Biochemist: The target is a HicA family toxin from a type II toxin-antitoxin system of a Dehalococcoidia bacterium: MPHSRAFTVLSAALEELGYHEHGESNGVYLLTTYRNVHWVLLEDNENLTIEEQIAALLRQGIEMSALYGAIVRLSEDPGGS

The starting antibody Fv, numbered sequentially along each chain, is: VH: DVQLQESGPSLVKPSQTLSLTCSVTGDSVSKNFWSWIRKFPGNRLEYMGFVLSKGSTEYNPSLKSRISITRDTSKNQYYLDLNSVTTEDTATYYCANFLGDYWGQGTLVTVSA VL: DIVLTQSPATLSVTPGNSVSLSCRASQSVASRLHWYQQKSHESPRLLIKYASTLESGIPSRFSGSGSGTDFTLSINSVETEDFGMYFCQQQYNLNMTFGGGTKLEIK

Predicted starting complex, target first:
């Protein structure tokens, strides 16, 4: 199954912020930073809005300005000038 | 509906391996992250580690040389093996899901000569 | 390891009175601090997640507050079923740790 749009956007933003996939169960992904200092869960679920997913990440301690900054940077034209 | 139950020996001799089983009903072992936690005499809790659905693990650094957490999806069980035990490993051992919503009843394991 | 120091170690209270239990972390854990109750001969029971979010099914007399390093579990109008051990747990990193616990007992 393809990932939801919200999951695709947010997983890419989290990768830019230094999170990497540690593992997954049933569509719930554990993402960690270097040496597992920080971690978040990101659910790949078509029924969750991106706003709900962002709120969940913020509750887990992702800094708002960092997250939105990463989302904005990834939405710019990365493939060209 | 989710139930976890620990099973295994209540007495283990020093230097042996402590082996426990967690039987899961109401959920699939392949669909969650599963943990072991222990409670020492004196009410100190220690998070021992967890296993993911595809067998990836994370262990408490203090135990990393001696601990193994594994699973068997066909039996819907996951396991704790703790090698080279000493009397300091005497504790009540709990299985639980990763986030701590569901716990087993706990099983007391005494390490004694 | 992130050390969680709970105080007091024992808290004696007459039912009907309100109490606050303290958990202090050795470094910031942001809001990734959870509270468990454990009664005699029972497994731990999650009460509060992420410092202040009440777990489903937990009575509203329980509440949590704090962030960073200082956290409080409050119980308004303690009932007889509330006596037992209370533990805080940090999930800031994957080396999760628990506090030493506070025993809530009848005065």
């Amino acid at each position: 199954m393809p990932h939801s749009r919200a999951f695709t956007v947010l997983s890419a933003a989290l990768e830019e912020l230094g999170y990497h996939e540690h593992g997954e169960s049933n569509g719930v992904y554990l993402l960690t930073t270097y040496r597992n200092v920080h971690w978040v869960l990101l659910e790949d679920n078509e029924n969750l809005t991106i706003e709900e997913q962002i709120a969940a990440l913020l509750r887990q301690g992702i800094e708002m300005s960092a997250l939105y900054g990463a989302i904005v940077r990834l939405s710019e034209d990365p493939g060209g000038s | 509906d989710v139930q976890l139950q620990e099973s295994g020996p209540s007495l283990v001799k020093p230097s042996q391996t402590l082996s426990l089983t967690c039987s899961v009903t109401g959920d699939s072992v392949s669909k969650n992250f599963w943990s072991w936690i222990r409670k020492f005499p004196g009410n100190r809790l220690e998070y021992m580690g967890f296993v993911l659905s595809k067998g990836s693990t994370e262990y408490n650094p203090s135990l990393k040389s001696r601990i193994s957490i594994t699973r068997d999806t066909s039996k819907n069980q996951y396991y704790l093996d703790l090698n080279s035990v000493t009397t300091e490993d005497t504790a009540t051992y709990y299985c639980a899901n990763f986030l701590g919503d569901y716990w087993g009843q706990g099983t007391l394991v005494t390490v004694s000569a | 390891d992130i050390v969680l120091t709970q105080s007091p170690a024992t808290l004696s209270v007459t039912p009907g009175n309100s109490v606050s239990l303290s958990c202090r972390a050795s470094q910031s854990v942001a809001s990734r601090l959870h509270w468990y109750q454990q009664k005699s001969h029972e497994s731990p029971r999650l009460l509060i997640k992420y410092a202040s979010t009440l777990e489903s099914g937990i009575p509203s007399r329980f509440s949590g507050s704090g962030s960073g390093t200082d956290f409080t579990l409050s119980i308004n109008s303690v009932e007889t079923e509330d006596f037992g051990m209370y533990f805080c747990q940090q999930q800031y990193n994957l080396n999760m740790t628990f506090g030493g616990g506070t025993k809530l007992e009848i005065k």

Where does it sit?

Structural biologist: Mostly on target strands, including H22 to S25, L30 and W39 to L41, with neighbouring loops and helical Q60. Heavy-chain loops cover the S25 side, while light-chain loops gather around target H38, W39 and Q60. Every structure and binding outcome here is a prediction, not a measurement.

Biochemist: What does heavy-chain S56→T do in CDR-H2?

Structural biologist: It ranks about level with the parent, so serine stays. Either residue only grazes target H22, and the extra methyl group seems to find little to do.

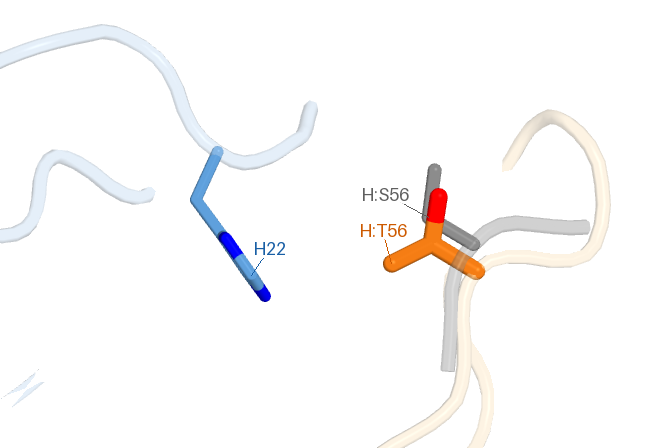
Heavy-chain S56→T near target H22, with the old side chain gray, the new one orange and target residues blue. Dashes in these pictures mark polar contacts in a single prediction; a bond that most other predictions lack is treated as absent in the text.

Biochemist: And heavy-chain L52→E + light-chain L94→Y?

Structural biologist: The pair ranks lower. In the parent, L52 in CDR-H2 rests on target G23 and L30, and L94 in CDR-L3 on target L30, N36 and W39. The variant has no reliable pose, so I can't tell whether the added charge, the bulky ring or both are responsible.

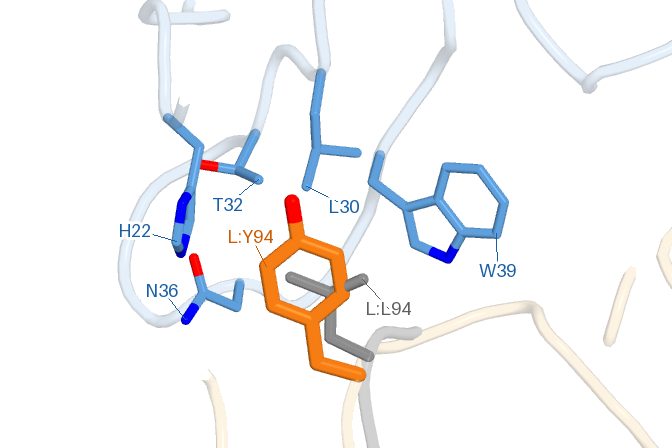
Light-chain L94→Y, overlaid on the parent's pose, with target L30, N36 and W39.

Biochemist: What about heavy-chain F33→D in CDR-H1?

Structural biologist: That is expected to be a weaker binder. The phenyl ring lies against target S25, L30 and L41, whereas the aspartate variant can't be placed with confidence. A short, charged side chain is probably a poor cover for those leucines.

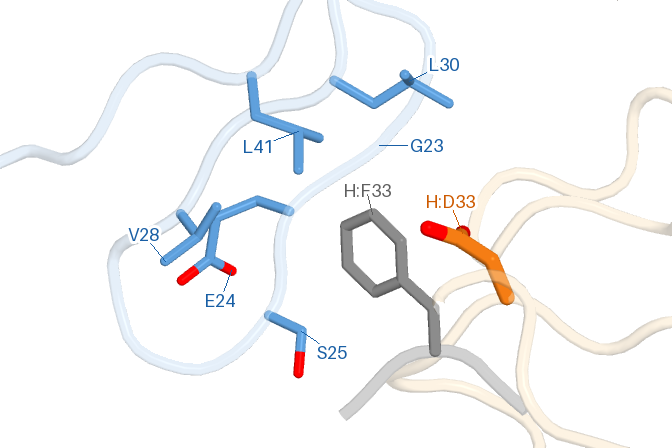
Heavy-chain F33→D with target S25, L30 and L41.

Biochemist: Suppose it's heavy-chain F33→M + light-chain L94→S.

Structural biologist: This ranks lower too, and its pose is uncertain. Methionine is hydrophobic but lacks the flat ring, while serine removes much of the side chain that meets target L30 and W39. Either could matter, and the original parent stays.

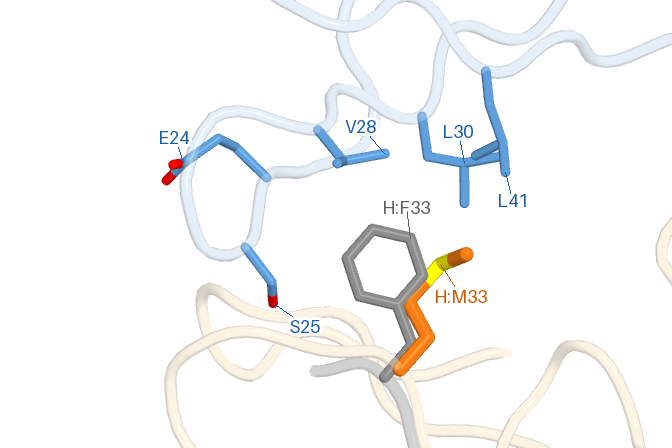
Heavy-chain F33→M, overlaid on the parent's pose, with target S25, L30 and L41.

Biochemist: How does heavy-chain E58→D + F98→L fare?

Structural biologist: It is expected to be a stronger binder, and becomes the parent. In CDR-H2, E58 hydrogen-bonds to target H22 and N36; the shorter D58 keeps just the H22 bond. In CDR-H3, leucine takes over the packing against target W39. Heavy-chain K31 gains a backbone hydrogen bond to target S25, while light-chain L94 leaves target L30. Smaller side chains may fit more comfortably, but neither edit can be credited alone.

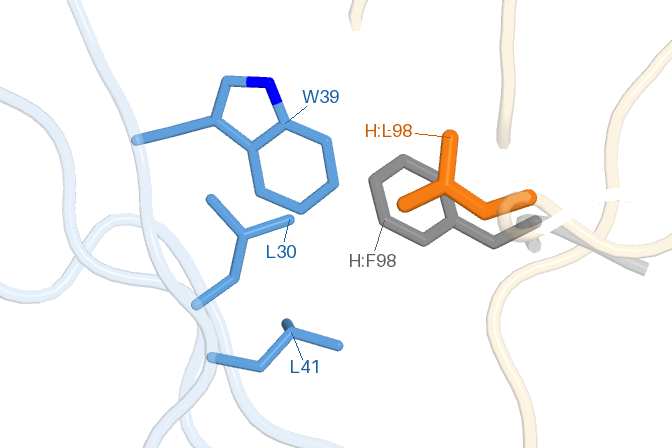
Heavy-chain F98→L with target L30, W39 and L41.

Biochemist: From that parent, what about light-chain Y50→T in CDR-L2?

Structural biologist: It ranks lower. Tyrosine lies against target R59 and Q60, but threonine makes no consistent contact, presumably because it falls short of the helix. Light-chain Q91 also stops packing against target W39.

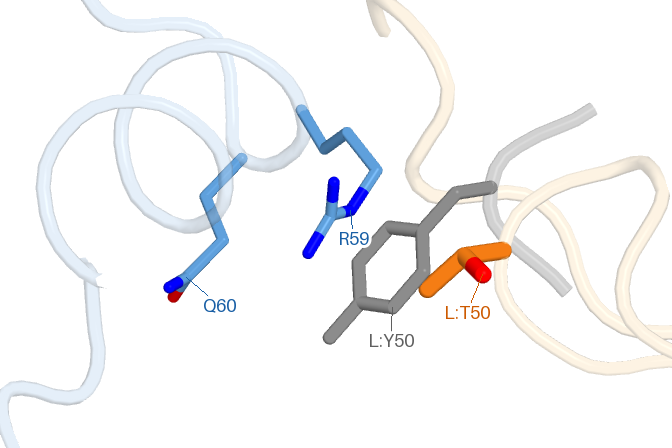
Light-chain Y50→T with target R59 and Q60.

Biochemist: And light-chain Q91→R in CDR-L3?

Structural biologist: We expect a weaker binder. The backbone hydrogen bond to target W39 survives, but the packing against it goes. Light-chain L94 regains target L30, and heavy-chain F33 loses target E24. Glutamine probably fits beside the tryptophan better than a longer, charged arginine.

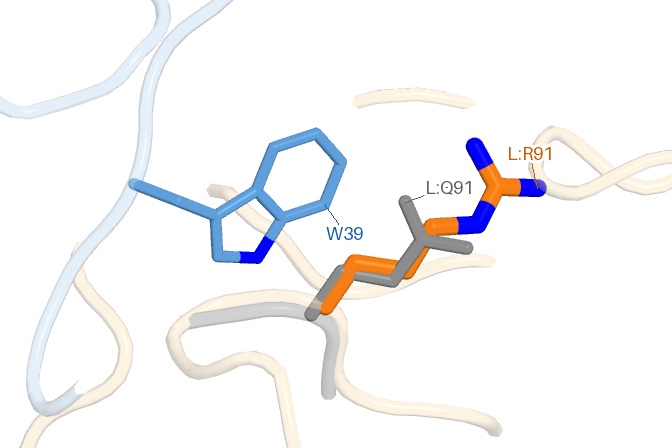
Light-chain Q91→R with target W39.

Biochemist: What happens with heavy-chain D58→L + light-chain R32→E?

Structural biologist: That ranks far lower, without a dependable pose. Leucine can't replace the aspartate's hydrogen bond to target H22. In CDR-L1, R32 packs against target W39 and Q60 and hydrogen-bonds to their backbones; glutamate reverses the charge and can't donate those bonds. Both losses are plausible, but their shares are unknown.

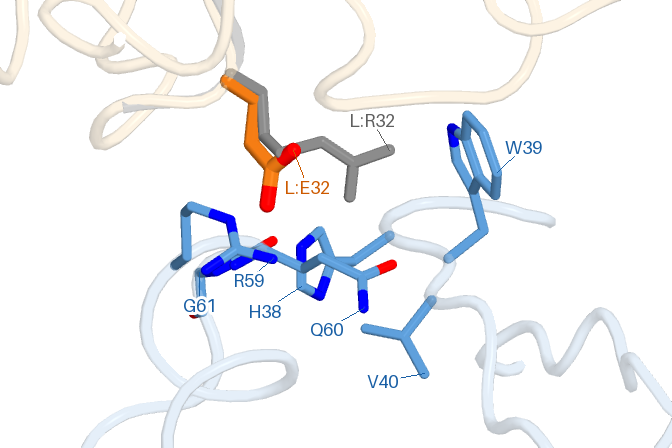
Light-chain R32→E, overlaid on the parent's pose, with target H38, W39 and Q60.

Biochemist: What about light-chain Y92→F in CDR-L3?

Structural biologist: It ranks higher and is carried forward. Both rings rest on target H38. Tyrosine's hydrogen bond to that histidine in the starting design is already absent in this round's parent, so the hydroxyl may be dispensable. Heavy-chain K31 loses its backbone bond to target S25, and the contacts don't really explain the gain.

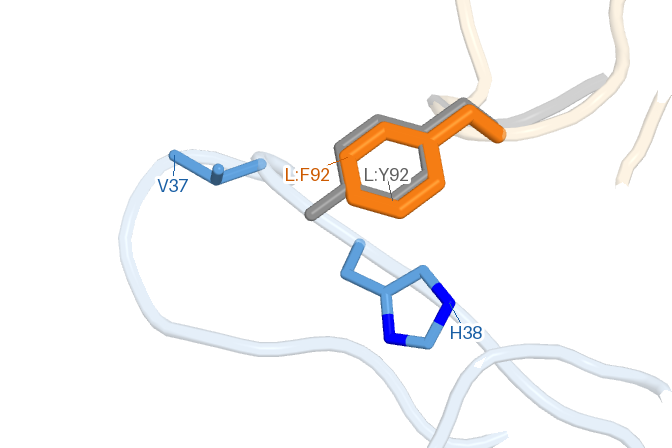
Light-chain Y92→F with target V37 and H38.

Biochemist: And heavy-chain F33→H + L52→F?

Structural biologist: Together they are expected to make a much weaker binder. F33 spans target E24, S25, V28, L30 and L41 in the parent, but histidine meets just G23 and L30. Heavy-chain position 52 moves from target G23 to H22 and L30.

The neighbours rearrange too. Heavy-chain S30 and N32 lose backbone bonds to target S25, while K31 gains one and leaves target N26. Heavy-chain K54 picks up target H22 and a salt bridge to E21. Poorer hydrophobic coverage may be the cost, though the edits are confounded.

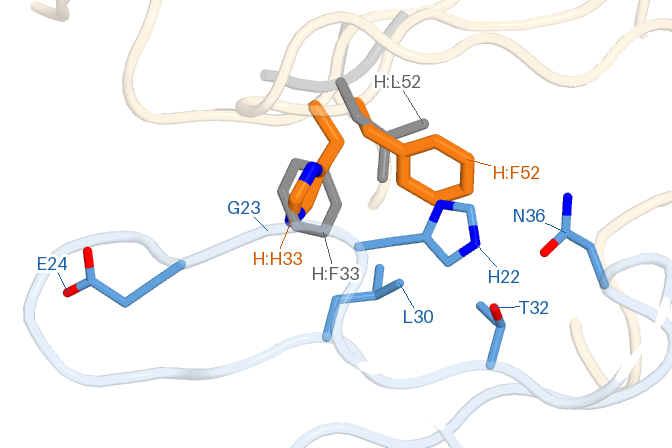
Heavy-chain F33→H + L52→F, with the parent overlaid on the new pose, near target H22, G23, E24 and L30.

Biochemist: How about light-chain R32→K?

Structural biologist: Lysine ranks lower. It keeps the charge, the packing on target W39 and Q60, and the hydrogen bond to the W39 backbone, but loses the one to Q60. Arginine's broad guanidinium group can apparently bridge both sites, so positive charge alone seems insufficient.

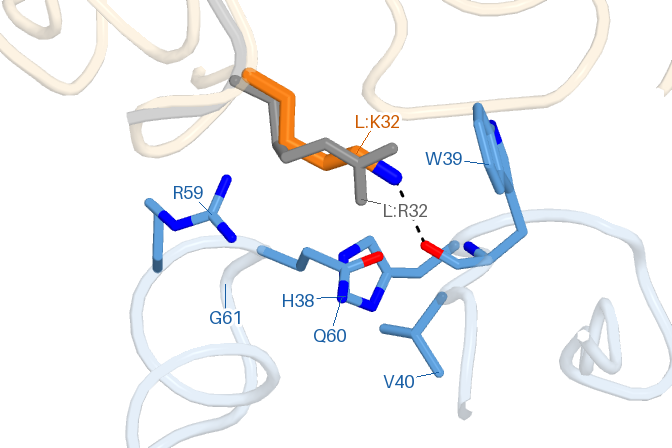
Light-chain R32→K with target W39 and Q60.

Biochemist: What does heavy-chain L52→F do by itself?

Structural biologist: It is expected to be a weaker binder. The ring keeps leucine's contact with target G23 and adds H22. Heavy-chain S53 gains packing on target E24 and a backbone bond to S25, while heavy-chain S30 loses its own. The added contacts don't help, perhaps because the bulk shifts the loops. The drop is smaller than with the pair, suggesting that heavy-chain F33→H adds a penalty there.

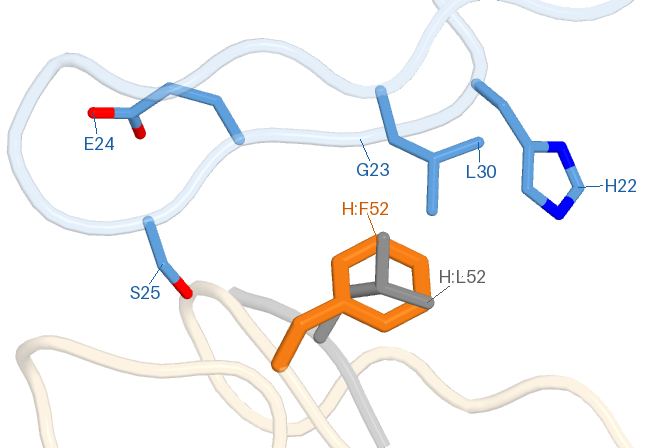
Heavy-chain L52→F with target H22, G23, E24 and S25.

Biochemist: And light-chain F92→N?

Structural biologist: That ranks far lower. Where phenylalanine packs against target H38, asparagine merely brushes V37, H38 and W39. Light-chain M96 gains contact with target W39, which doesn't compensate. Taken with the tyrosine result, this suggests the position needs a ring's broad surface.

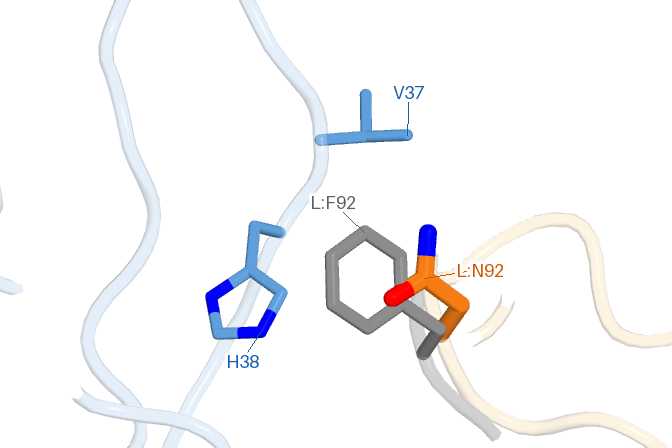
Light-chain F92→N with target V37 and H38.

Biochemist: What about light-chain Y50→F?

Structural biologist: The prediction is a much weaker binder. Phenylalanine still lies against target R59 and Q60, so the contacts don't account for it. The hydroxyl may suit these polar surroundings, although no hydrogen bond shows that. Unlike light-chain position 92, this one seems to need the whole tyrosine.

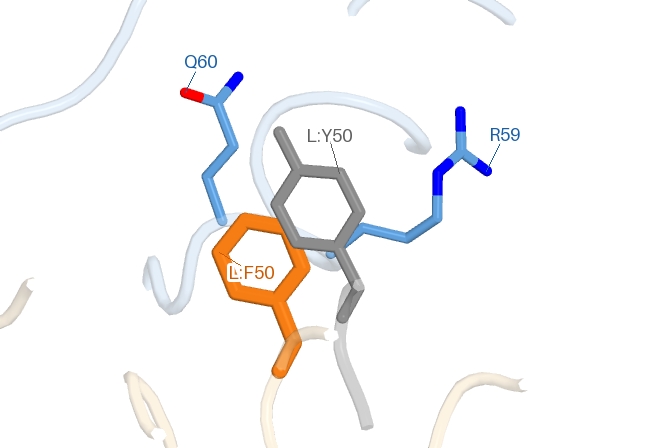
Light-chain Y50→F with target R59 and Q60.

Biochemist: And heavy-chain L52→D?

Structural biologist: It ranks far higher and becomes the parent. Leucine only rests against target G23, whereas aspartate packs on E24 and hydrogen-bonds to its backbone. Heavy-chain K54 forms a salt bridge with target E24, and heavy-chain F33 now covers G23. Heavy-chain S53 gains a backbone bond to target S25 as heavy-chain S30 loses one.

A short hydrogen-bond acceptor seems to suit this exposed backbone better than leucine or phenylalanine. The earlier glutamate is longer and comes with a light-chain edit, so it can't show whether any acid would do.

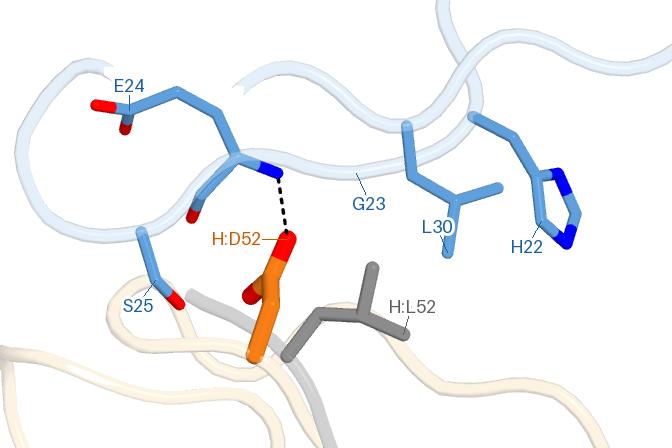
Heavy-chain L52→D with target G23, E24 and S25.

Biochemist: Which design is best overall?

Structural biologist: That one, carrying heavy-chain L52→D + E58→D + F98→L and light-chain Y92→F. It is expected to be a much stronger binder than the start, and its interface is confidently predicted.

Its sequence is: VH: DVQLQESGPSLVKPSQTLSLTCSVTGDSVSKNFWSWIRKFPGNRLEYMGFVDSKGSTDYNPSLKSRISITRDTSKNQYYLDLNSVTTEDTATYYCANLLGDYWGQGTLVTVSA VL: DIVLTQSPATLSVTPGNSVSLSCRASQSVASRLHWYQQKSHESPRLLIKYASTLESGIPSRFSGSGSGTDFTLSINSVETEDFGMYFCQQQFNLNMTFGGGTKLEIK

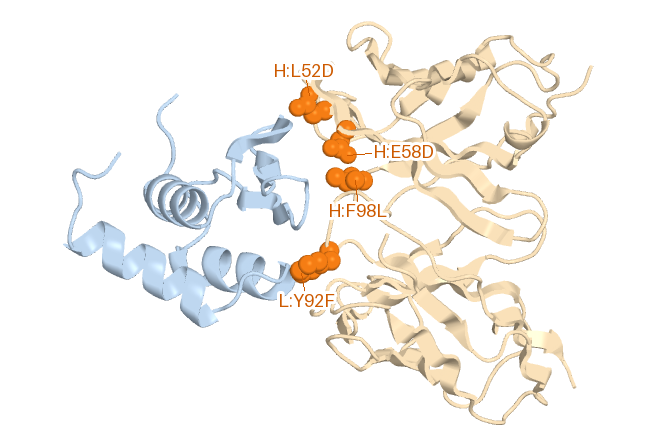
The final complex, with the target pale blue, the binder pale orange and side chains that differ from the start as orange spheres.

Biochemist: So what does this target want from a binder?

Structural biologist: The predictions favor polar partners along the target's H22 to S25 strand: heavy-chain D52 and S53 for the E24 backbone, K54 for its charge, and D58 for H22. The hydrophobic patch beside it takes heavy-chain F33 over target V28, L30 and L41. Leucines at heavy-chain 98 and light-chain 94 meet target W39, though neither is tested alone.

Elsewhere on the light chain, they favor R32 bridging the target's W39 and Q60 backbones, Q91 beside W39, F92 against H38, and Y50 against R59 and Q60.

Avoid polar replacements for heavy-chain F33 or light-chain F92, a bulky ring at heavy-chain 52, and arginine at light-chain 91. Even conservative swaps of light-chain R32 or Y50 are predicted to weaken binding.